# Mutating a helical minibinder against an EthD domain-containing protein

A phenylalanine on a strand near the C-terminus stands out in this site, where it lay directly against the first helix of a 65-residue minibinder. It belongs to the target, an EthD domain-containing protein from Gammaproteobacteria bacterium SG8_31. All structures and outcomes here are model predictions, untested by experiment.

Target sequence: MVRFISCLRRREDISEVDFRRYWDADEFADLVTRMARTVGAEHYQFKRTLVVEANENIQRMRGGAAPFDGIIEYWFSGRIAKLDELLEIPSTRQVLSDMNEYQAQFVDISRSCGFFTEG

Starting binder: SSEEDFMELILFFVIYEYLPRARGKSDAELRRTIERLMRESGLESLKLSDDTIRKLIDVMKEVSR

This is the structural model for those sequences.
Amino acid sequence: MVRFISCLRRREDISEVDFRRYWDADEFADLVTRMARTVGAEHYQFKRTLVVEANENIQRMRGGAAPFDGIIEYWFSGRIAKLDELLEIPSTRQVLSDMNEYQAQFVDISRSCGFFTEG
Amino acid sequence: SSEEDFMELILFFVIYEYLPRARGKSDAELRRTIERLMRESGLESLKLSDDTIRKLIDVMKEVSR
Repeated sequence: MVRFISCLRRREDISEVDFRRYWDADEFADLVTRMARTVGAEHYQFKRTLVVEANENIQRMRGGAAPFDGIIEYWFSGRIAKLDELLEIPSTRQVLSDMNEYQAQFVDISRSCGFFTEG
Repeated sequence: SSEEDFMELILFFVIYEYLPRARGKSDAELRRTIERLMRESGLESLKLSDDTIRKLIDVMKEVSR
């Protein structure tokens, strides 16, 4: 079992309040659900980073990078649809397009990352 | 096989992460990009049909319009 984890940072021209609005909107929840169904994720979740002084203190105390502003996780078993079958499904194209356009409004792609982990 | 299934999953998400940069690319550029991303991601052993590559290019162009 593996996970794909998307760690997202807010665009510098987007306020924390606006980031929260984009993240918490039903539209984003729908997109994550549609994405998970499309890629065959067995489980998924997404969490917005809390805006709390403790997070700032942890960063300052350790001298580390700022925390990500939100995380999306997808869980995969070994049962995954074949790539060419996924690409034939019209809903695949729609969810990829919708998610790409939606995230562009508030996510800084150059400071975000995605990676696979053990599950 | 489960290894091939995993490599296809990797490629799907690598392409997904690339999508914001695909705007305005020609078919030839996207084909070269797919090949480059596969090499850089350790996916050279994954054999994709020409039809699958064409579908992937079409998706990238449609999504990044």

On binder helix 1, Leu9, Ile10 and Phe13 met that residue, target Phe116, while binder Phe12 and Tyr16 lay against target Met35 and Leu96. Helix 3 ran along target Leu87, Glu88 and Arg93. Each trial mutated the baseline, meaning the best binder so far, and was judged against it.

## Trial 1: Leu9Ile + Glu62Leu

This variant was predicted to underperform the baseline. Binder Ile9 kept target Phe76 and Ile80 but lost Phe116, and binder Leu62 touched target Arg93 without the glutamate's salt bridge. Either loss could have been responsible.

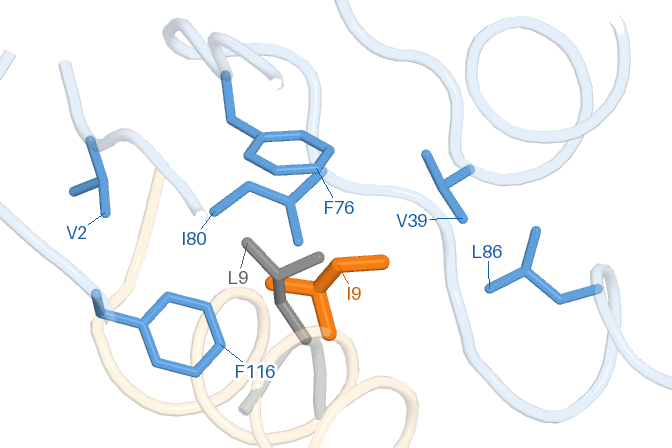
Leu9Ile near target Phe76, Ile80 and Phe116, with the old side chain gray, the new one orange and target residues blue. These views use one predicted model apiece and draw its polar contacts as dashes; the text follows the consensus of the predictions, so the two can differ.

## Trial 2: Asp5Glu

For predicted binding, Asp5Glu was inconsequential, and it was not kept. This helix 1 residue lost its salt bridge to target Lys82 and only grazed Gly78 and Ile80. A new hydrogen bond from binder Thr52 to target Asp84 may have compensated.

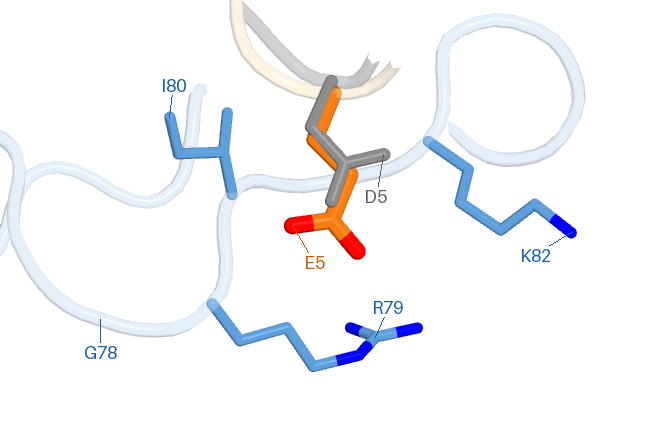
Asp5Glu beside target Gly78, Ile80 and Lys82.

## Trial 3: Leu11Tyr + Tyr16Asp

With these mutations, the binder was expected to bind far more loosely. The model could not place it reliably. Binder Leu11 had only brushed target Leu83, whereas binder Tyr16 had covered target Met35 and Leu96. A carboxylate probably suits that greasy patch poorly, although the mutations were not separated.

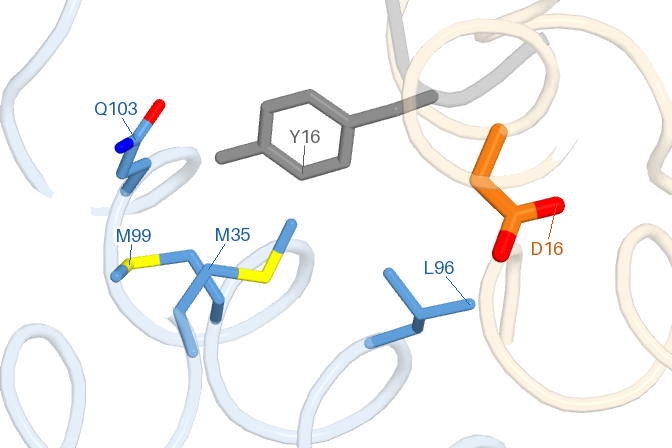
Tyr16Asp overlaid on the earlier design's pose, near target Met35, Leu96 and Met99.

## Trial 4: Glu4Lys + Tyr16Gln

Modelled binding of this variant fell far below the baseline. Position 4 lost a glancing contact with target Lys82. Binder Gln16 still reached target Leu96, but both it and binder Phe12 lost target Met35, which suggests that the ring at 16 helped close this patch.

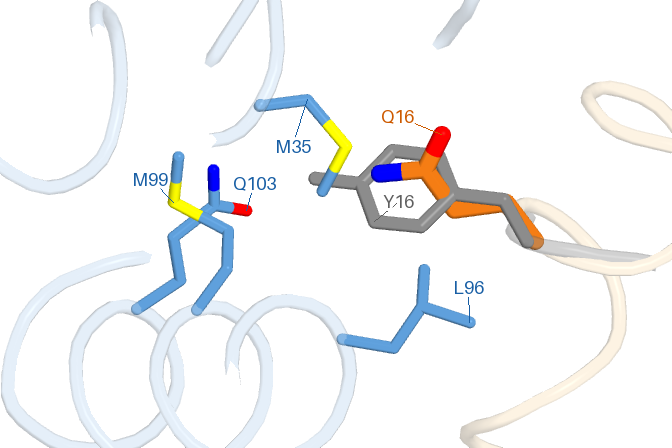
Tyr16Gln with target Met35, Leu96 and Met99.

## Trial 5: Leu9Ile + Glu17Gln

This pair was very harmful to predicted binding. Binder Ile9 traded target Phe116 for Val39, and binder Phe12 lost target Met35. Binder Gln17 rested on target Phe4 as the glutamate had. Altered branching at 9, lost charge at 17, or both may have mattered.

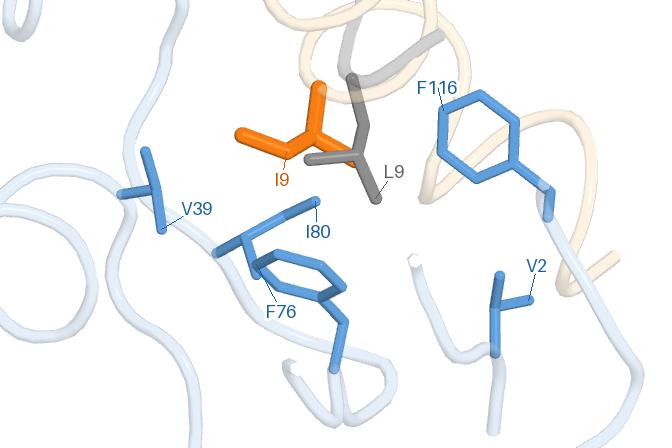
Leu9Ile among target Val39, Phe76, Ile80 and Phe116.

## Trial 6: Leu11Ser

Once Leu11Ser was introduced, the modelled binding loosened. Both side chains merely skimmed target Leu83, but binder Asp5 lost its bridge to target Lys82 and binder Glu8 shifted its packing from target Leu83 to Lys82. Serine is a poor helix former, so it may have unsettled helix 1.

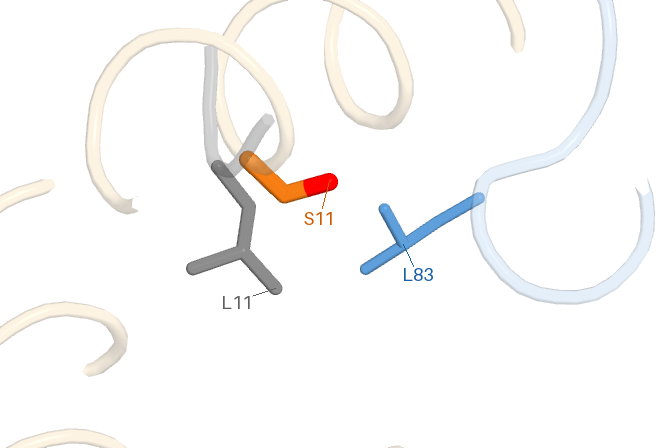
Leu11Ser next to target Leu83.

## Trial 7: Phe13Leu + Tyr16Trp

This variant trailed the baseline in computed binding. Binder Leu13 kept target Phe4, Phe76 and Phe116 but no longer reached Val39 or Tyr74. Binder Trp16 added target Met99, while binder Phe12 lost target Met35. Extra bulk at 16 apparently did not make up for a less filled pocket at 13.

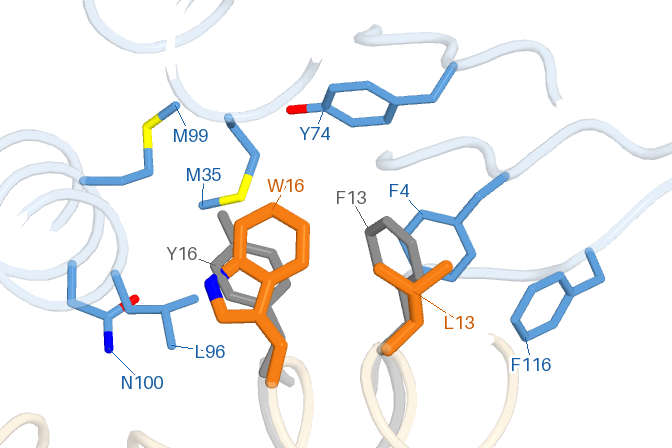
Phe13Leu + Tyr16Trp with target Phe4, Met35, Tyr74, Leu96, Met99 and Phe116.

## Trial 8: Asp58Asn

Asp58Asn made no real difference to predicted binding and was left behind. Both residues sat on helix 3, scarcely reaching target Arg93. New polar links from binder Thr52 and Lys55 to target Asp84 were perhaps offset by binder Asp51 approaching the same acid.

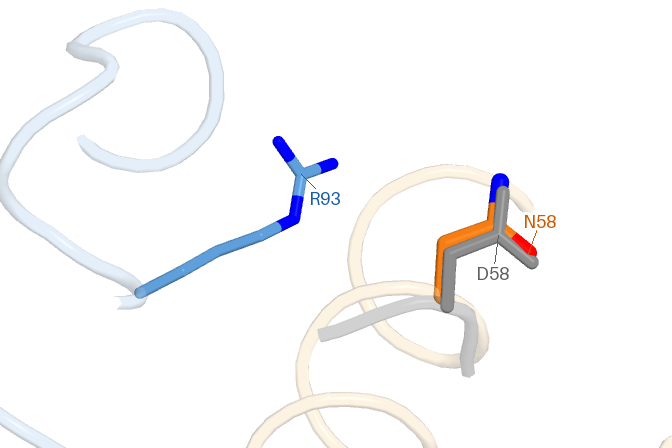
Asp58Asn near target Arg93.

## Trial 9: Phe13Lys + Lys55Met

Carrying this pair, the binder was predicted to bind much more weakly. No dependable arrangement of the complex emerged. Binder Phe13 had nestled among target Phe4, Tyr74, Phe76 and Phe116, where burying a charge is probably costly. Methionine at 55 also could not replace the salt bridge to target Glu88.

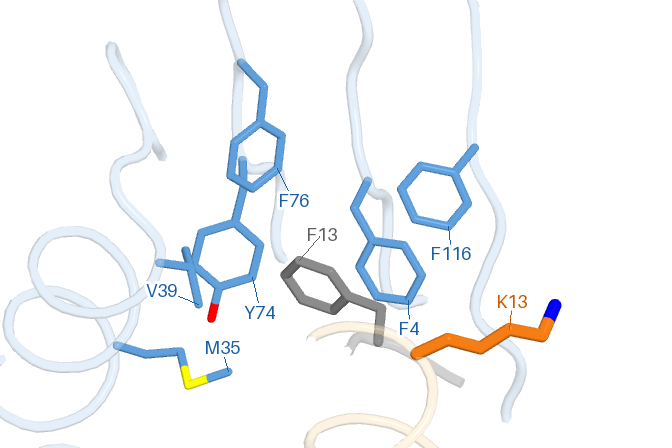
Phe13Lys overlaid on the earlier design's pose, among target Phe4, Tyr74, Phe76 and Phe116.

## Trial 10: Glu17Arg + Val59Asp

This variant's predicted binding greatly underperformed the baseline, and its placement was uncertain. One mutation reversed the charge beside target Phe4. The other put an acid where valine had met target Leu87 and Arg93, plausibly spoiling nonpolar packing. Neither can be blamed alone.

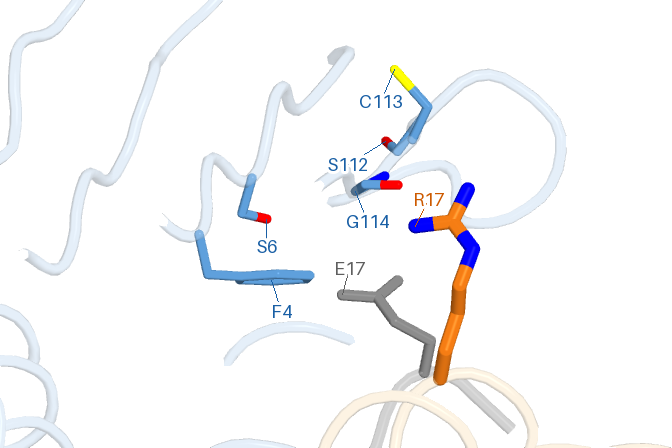
Glu17Arg overlaid on the earlier design's pose, near target Phe4, Ser6 and Cys113.

## Trial 11: Leu56Tyr

For modelled binding, Leu56Tyr was harmful. Tyrosine kept the contact with target Leu87, but binder Glu8 lost its packing and backbone hydrogen bond at target Leu83, and binder Asp5 its bridge to target Lys82. The larger ring on helix 3 may have shifted how helix 1 sat.

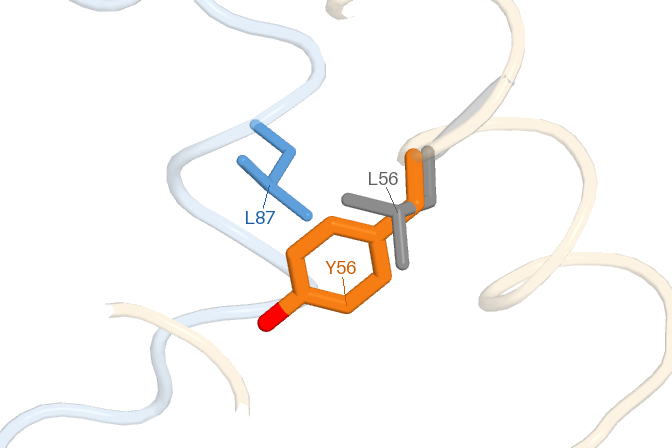
Leu56Tyr beside target Leu87.

## Trial 12: Ser1Ile + Val14Arg

With this pair, the binder was predicted to bind more tightly, and it became the baseline. The N-terminal serine had made no lasting contact, whereas isoleucine leaned on target Ile80. Binder Glu4, Asp5 and Phe6 gained contacts with target Lys82, Ile80 and Phe116, respectively. Position 14 stayed off the target, but an indirect contribution remains possible.

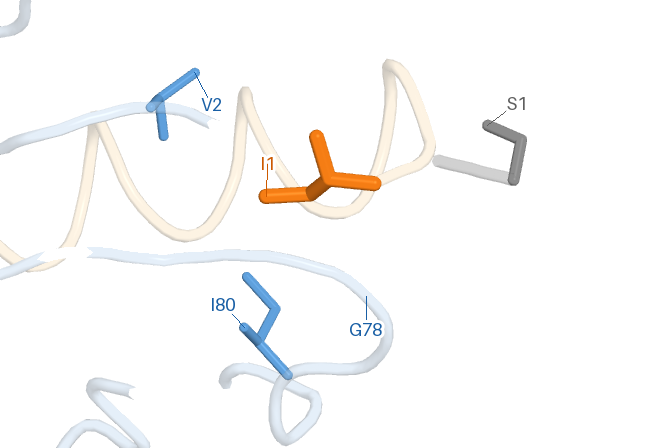
Ser1Ile near target Val2, Gly78 and Ile80, with the old binder overlaid on the new pose.

## Trial 13: Asp5Glu + Ser64Thr

This variant outperformed the baseline in predicted binding, and both mutations were carried forward. Binder Glu5 kept target Ile80 but lost the bridge to Lys82, and neither residue at 64 steadily touched the target. The contacts do not explain the gain. Asp5Glu alone had been neutral, though in a different background.

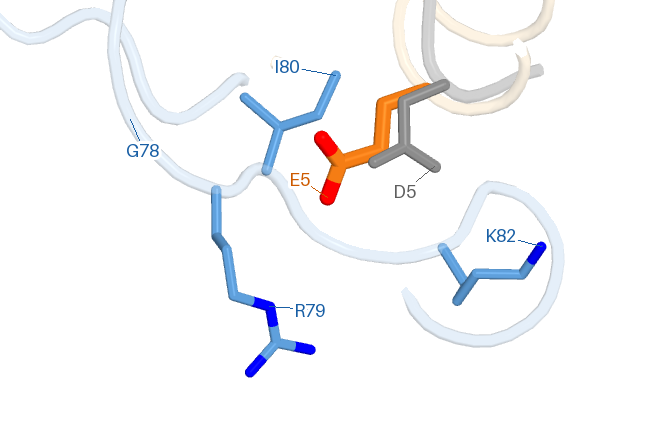
Asp5Glu with target Arg79, Ile80 and Lys82.

## Trial 14: Ile1Thr

Ile1Thr hurt computed binding. In this baseline, binder Ile1 formed a backbone-to-backbone hydrogen bond with target Ser77. Threonine held no stable contact, and binder Glu4 and Glu8 lost their bridges to target Lys82. The more hydrophobic side chain may have helped seat the terminus.

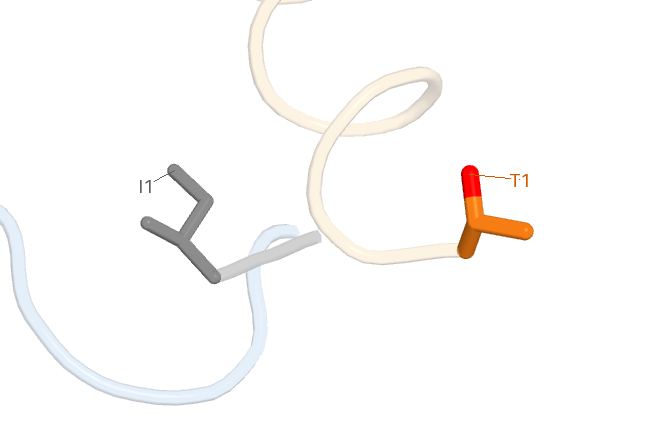
Ile1Thr, with the old binder overlaid on the new pose and no target residue close enough to draw.

## Trial 15: Glu5Tyr + Glu17His

After these mutations, the binder was expected to hold the target far more loosely. Binder Tyr5 still met target Ile80 and binder His17 still met target Phe4, so the contacts offer no explanation. Every replacement of binder Glu17 so far had accompanied a large drop, though always alongside another mutation.

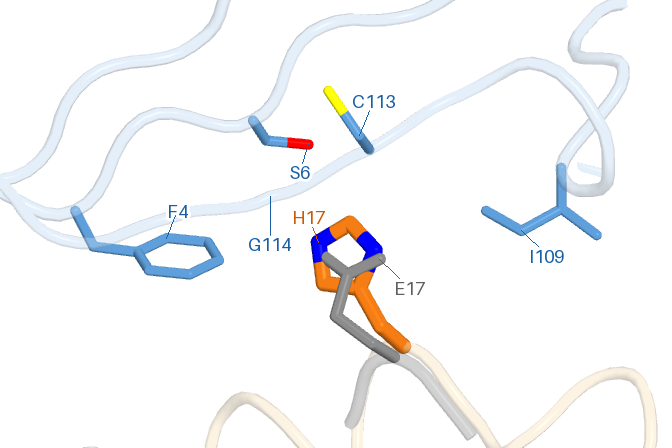
Glu17His near target Phe4, Ser6 and Ile109.

## Trial 16: Glu62Phe

The Glu62Phe variant beat the baseline in modelled binding and replaced it. This helix 3 position gave up its salt bridge to target Arg93, but the ring lay across Arg93, Gln94 and Ser97. Binder Phe12 also gained target Met35, and binder Val63 gained target Asn100. Broad coverage of the helix surface seemingly outweighed an exposed charge pair. The leucine in trial 1 had reached only the arginine.

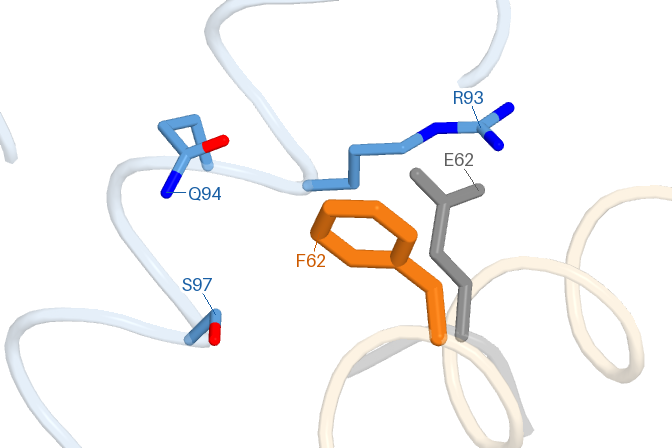
Glu62Phe against target Arg93, Gln94 and Ser97.

## Trial 17: Leu9Val + Val59Trp

This combination was severely detrimental to predicted binding and left no trustworthy docking. Valine at 9 was probably too short to span target Phe76, Ile80 and Phe116, while tryptophan at 59 may have crowded target Arg93.

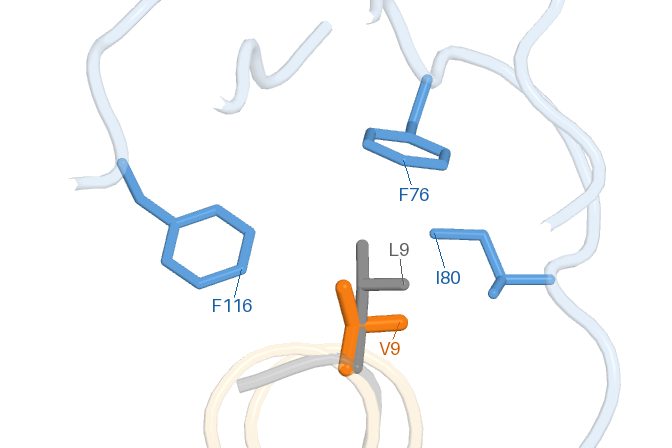
Leu9Val with target Phe76, Ile80 and Phe116.

## Trial 18: Asp51Val

With Asp51Val, the binder was predicted to bind as before, so the baseline stood. The helix 3 aspartate had sat near target Asp84 and Glu88, and valine just grazed the former. Repulsion between those acids was probably mild, perhaps because solvent screened it.

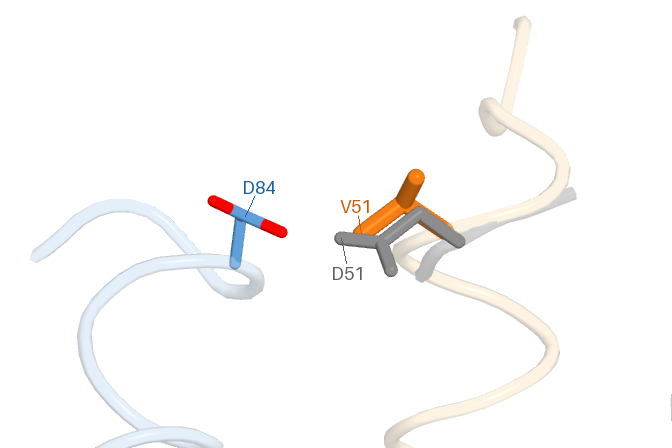
Asp51Val near target Asp84.

## Trial 19: Glu4Asn + Phe12Met

Computed binding of this variant fell short of the baseline. Binder Asn4 lost the bridge to target Lys82. Binder Met12 kept target Val39 and Leu83 but let go of Met35, Leu86, Thr92 and Leu96. A slim, flexible chain probably filled this pocket less well than a ring, though either mutation could have contributed.

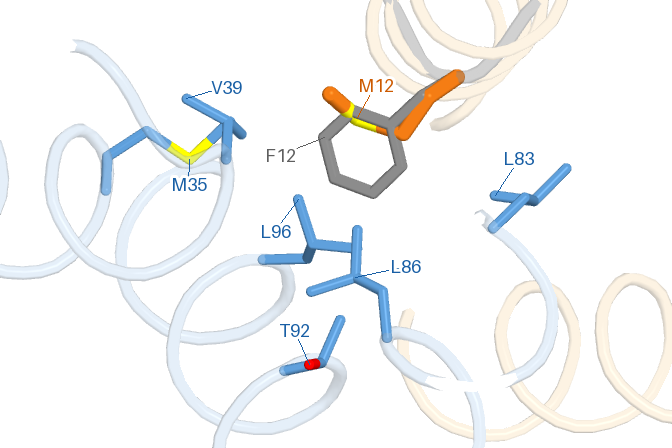
Phe12Met among target Met35, Val39, Leu83, Leu86, Thr92 and Leu96.

## The final design: Ser1Ile + Asp5Glu + Val14Arg + Glu62Phe + Ser64Thr

The best design came from trial 16, and its predicted binding was far better than that of the starting binder.

Final sequence: ISEEEFMELILFFRIYEYLPRARGKSDAELRRTIERLMRESGLESLKLSDDTIRKLIDVMKFVTR

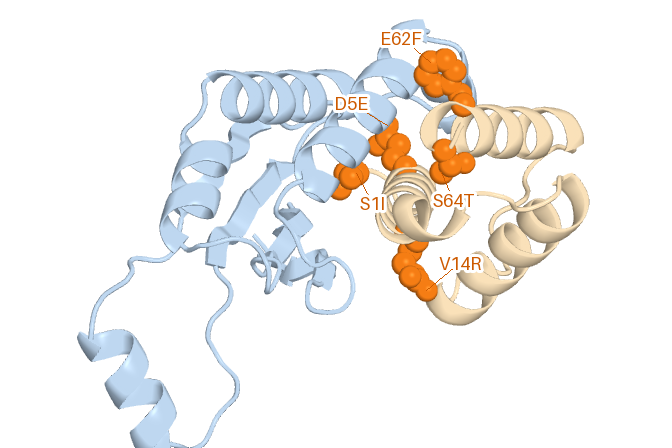
The final complex, with the target pale blue, the binder pale orange and side chains that differ from the start as orange spheres.

## What this target wants from a binder

The predictions favor a helix with a large hydrophobic face. In this binder, that meant Leu9 reaching target Phe116, Phe13 filling the aromatic pocket on the target's strands, and rings at 12 and 16 covering target Met35 and Leu96. Glutamate at 17 also looks worth keeping. These preferences all came from paired mutations, so they remain inferences.

Around that core, single mutations favored isoleucine over threonine at binder position 1, leucine over serine at 11, leucine over tyrosine at 56, and phenylalanine over glutamate at 62. The best design also paired binder Glu4 and Glu8 with target Lys82, and binder Lys55 with target Asp84 and Glu88. The acids at binder positions 51 and 58 appeared dispensable.

The predictions argue against charged or small polar residues in the aromatic core, beta-branched residues at binder position 9, and acidic or very bulky replacements for binder Val59.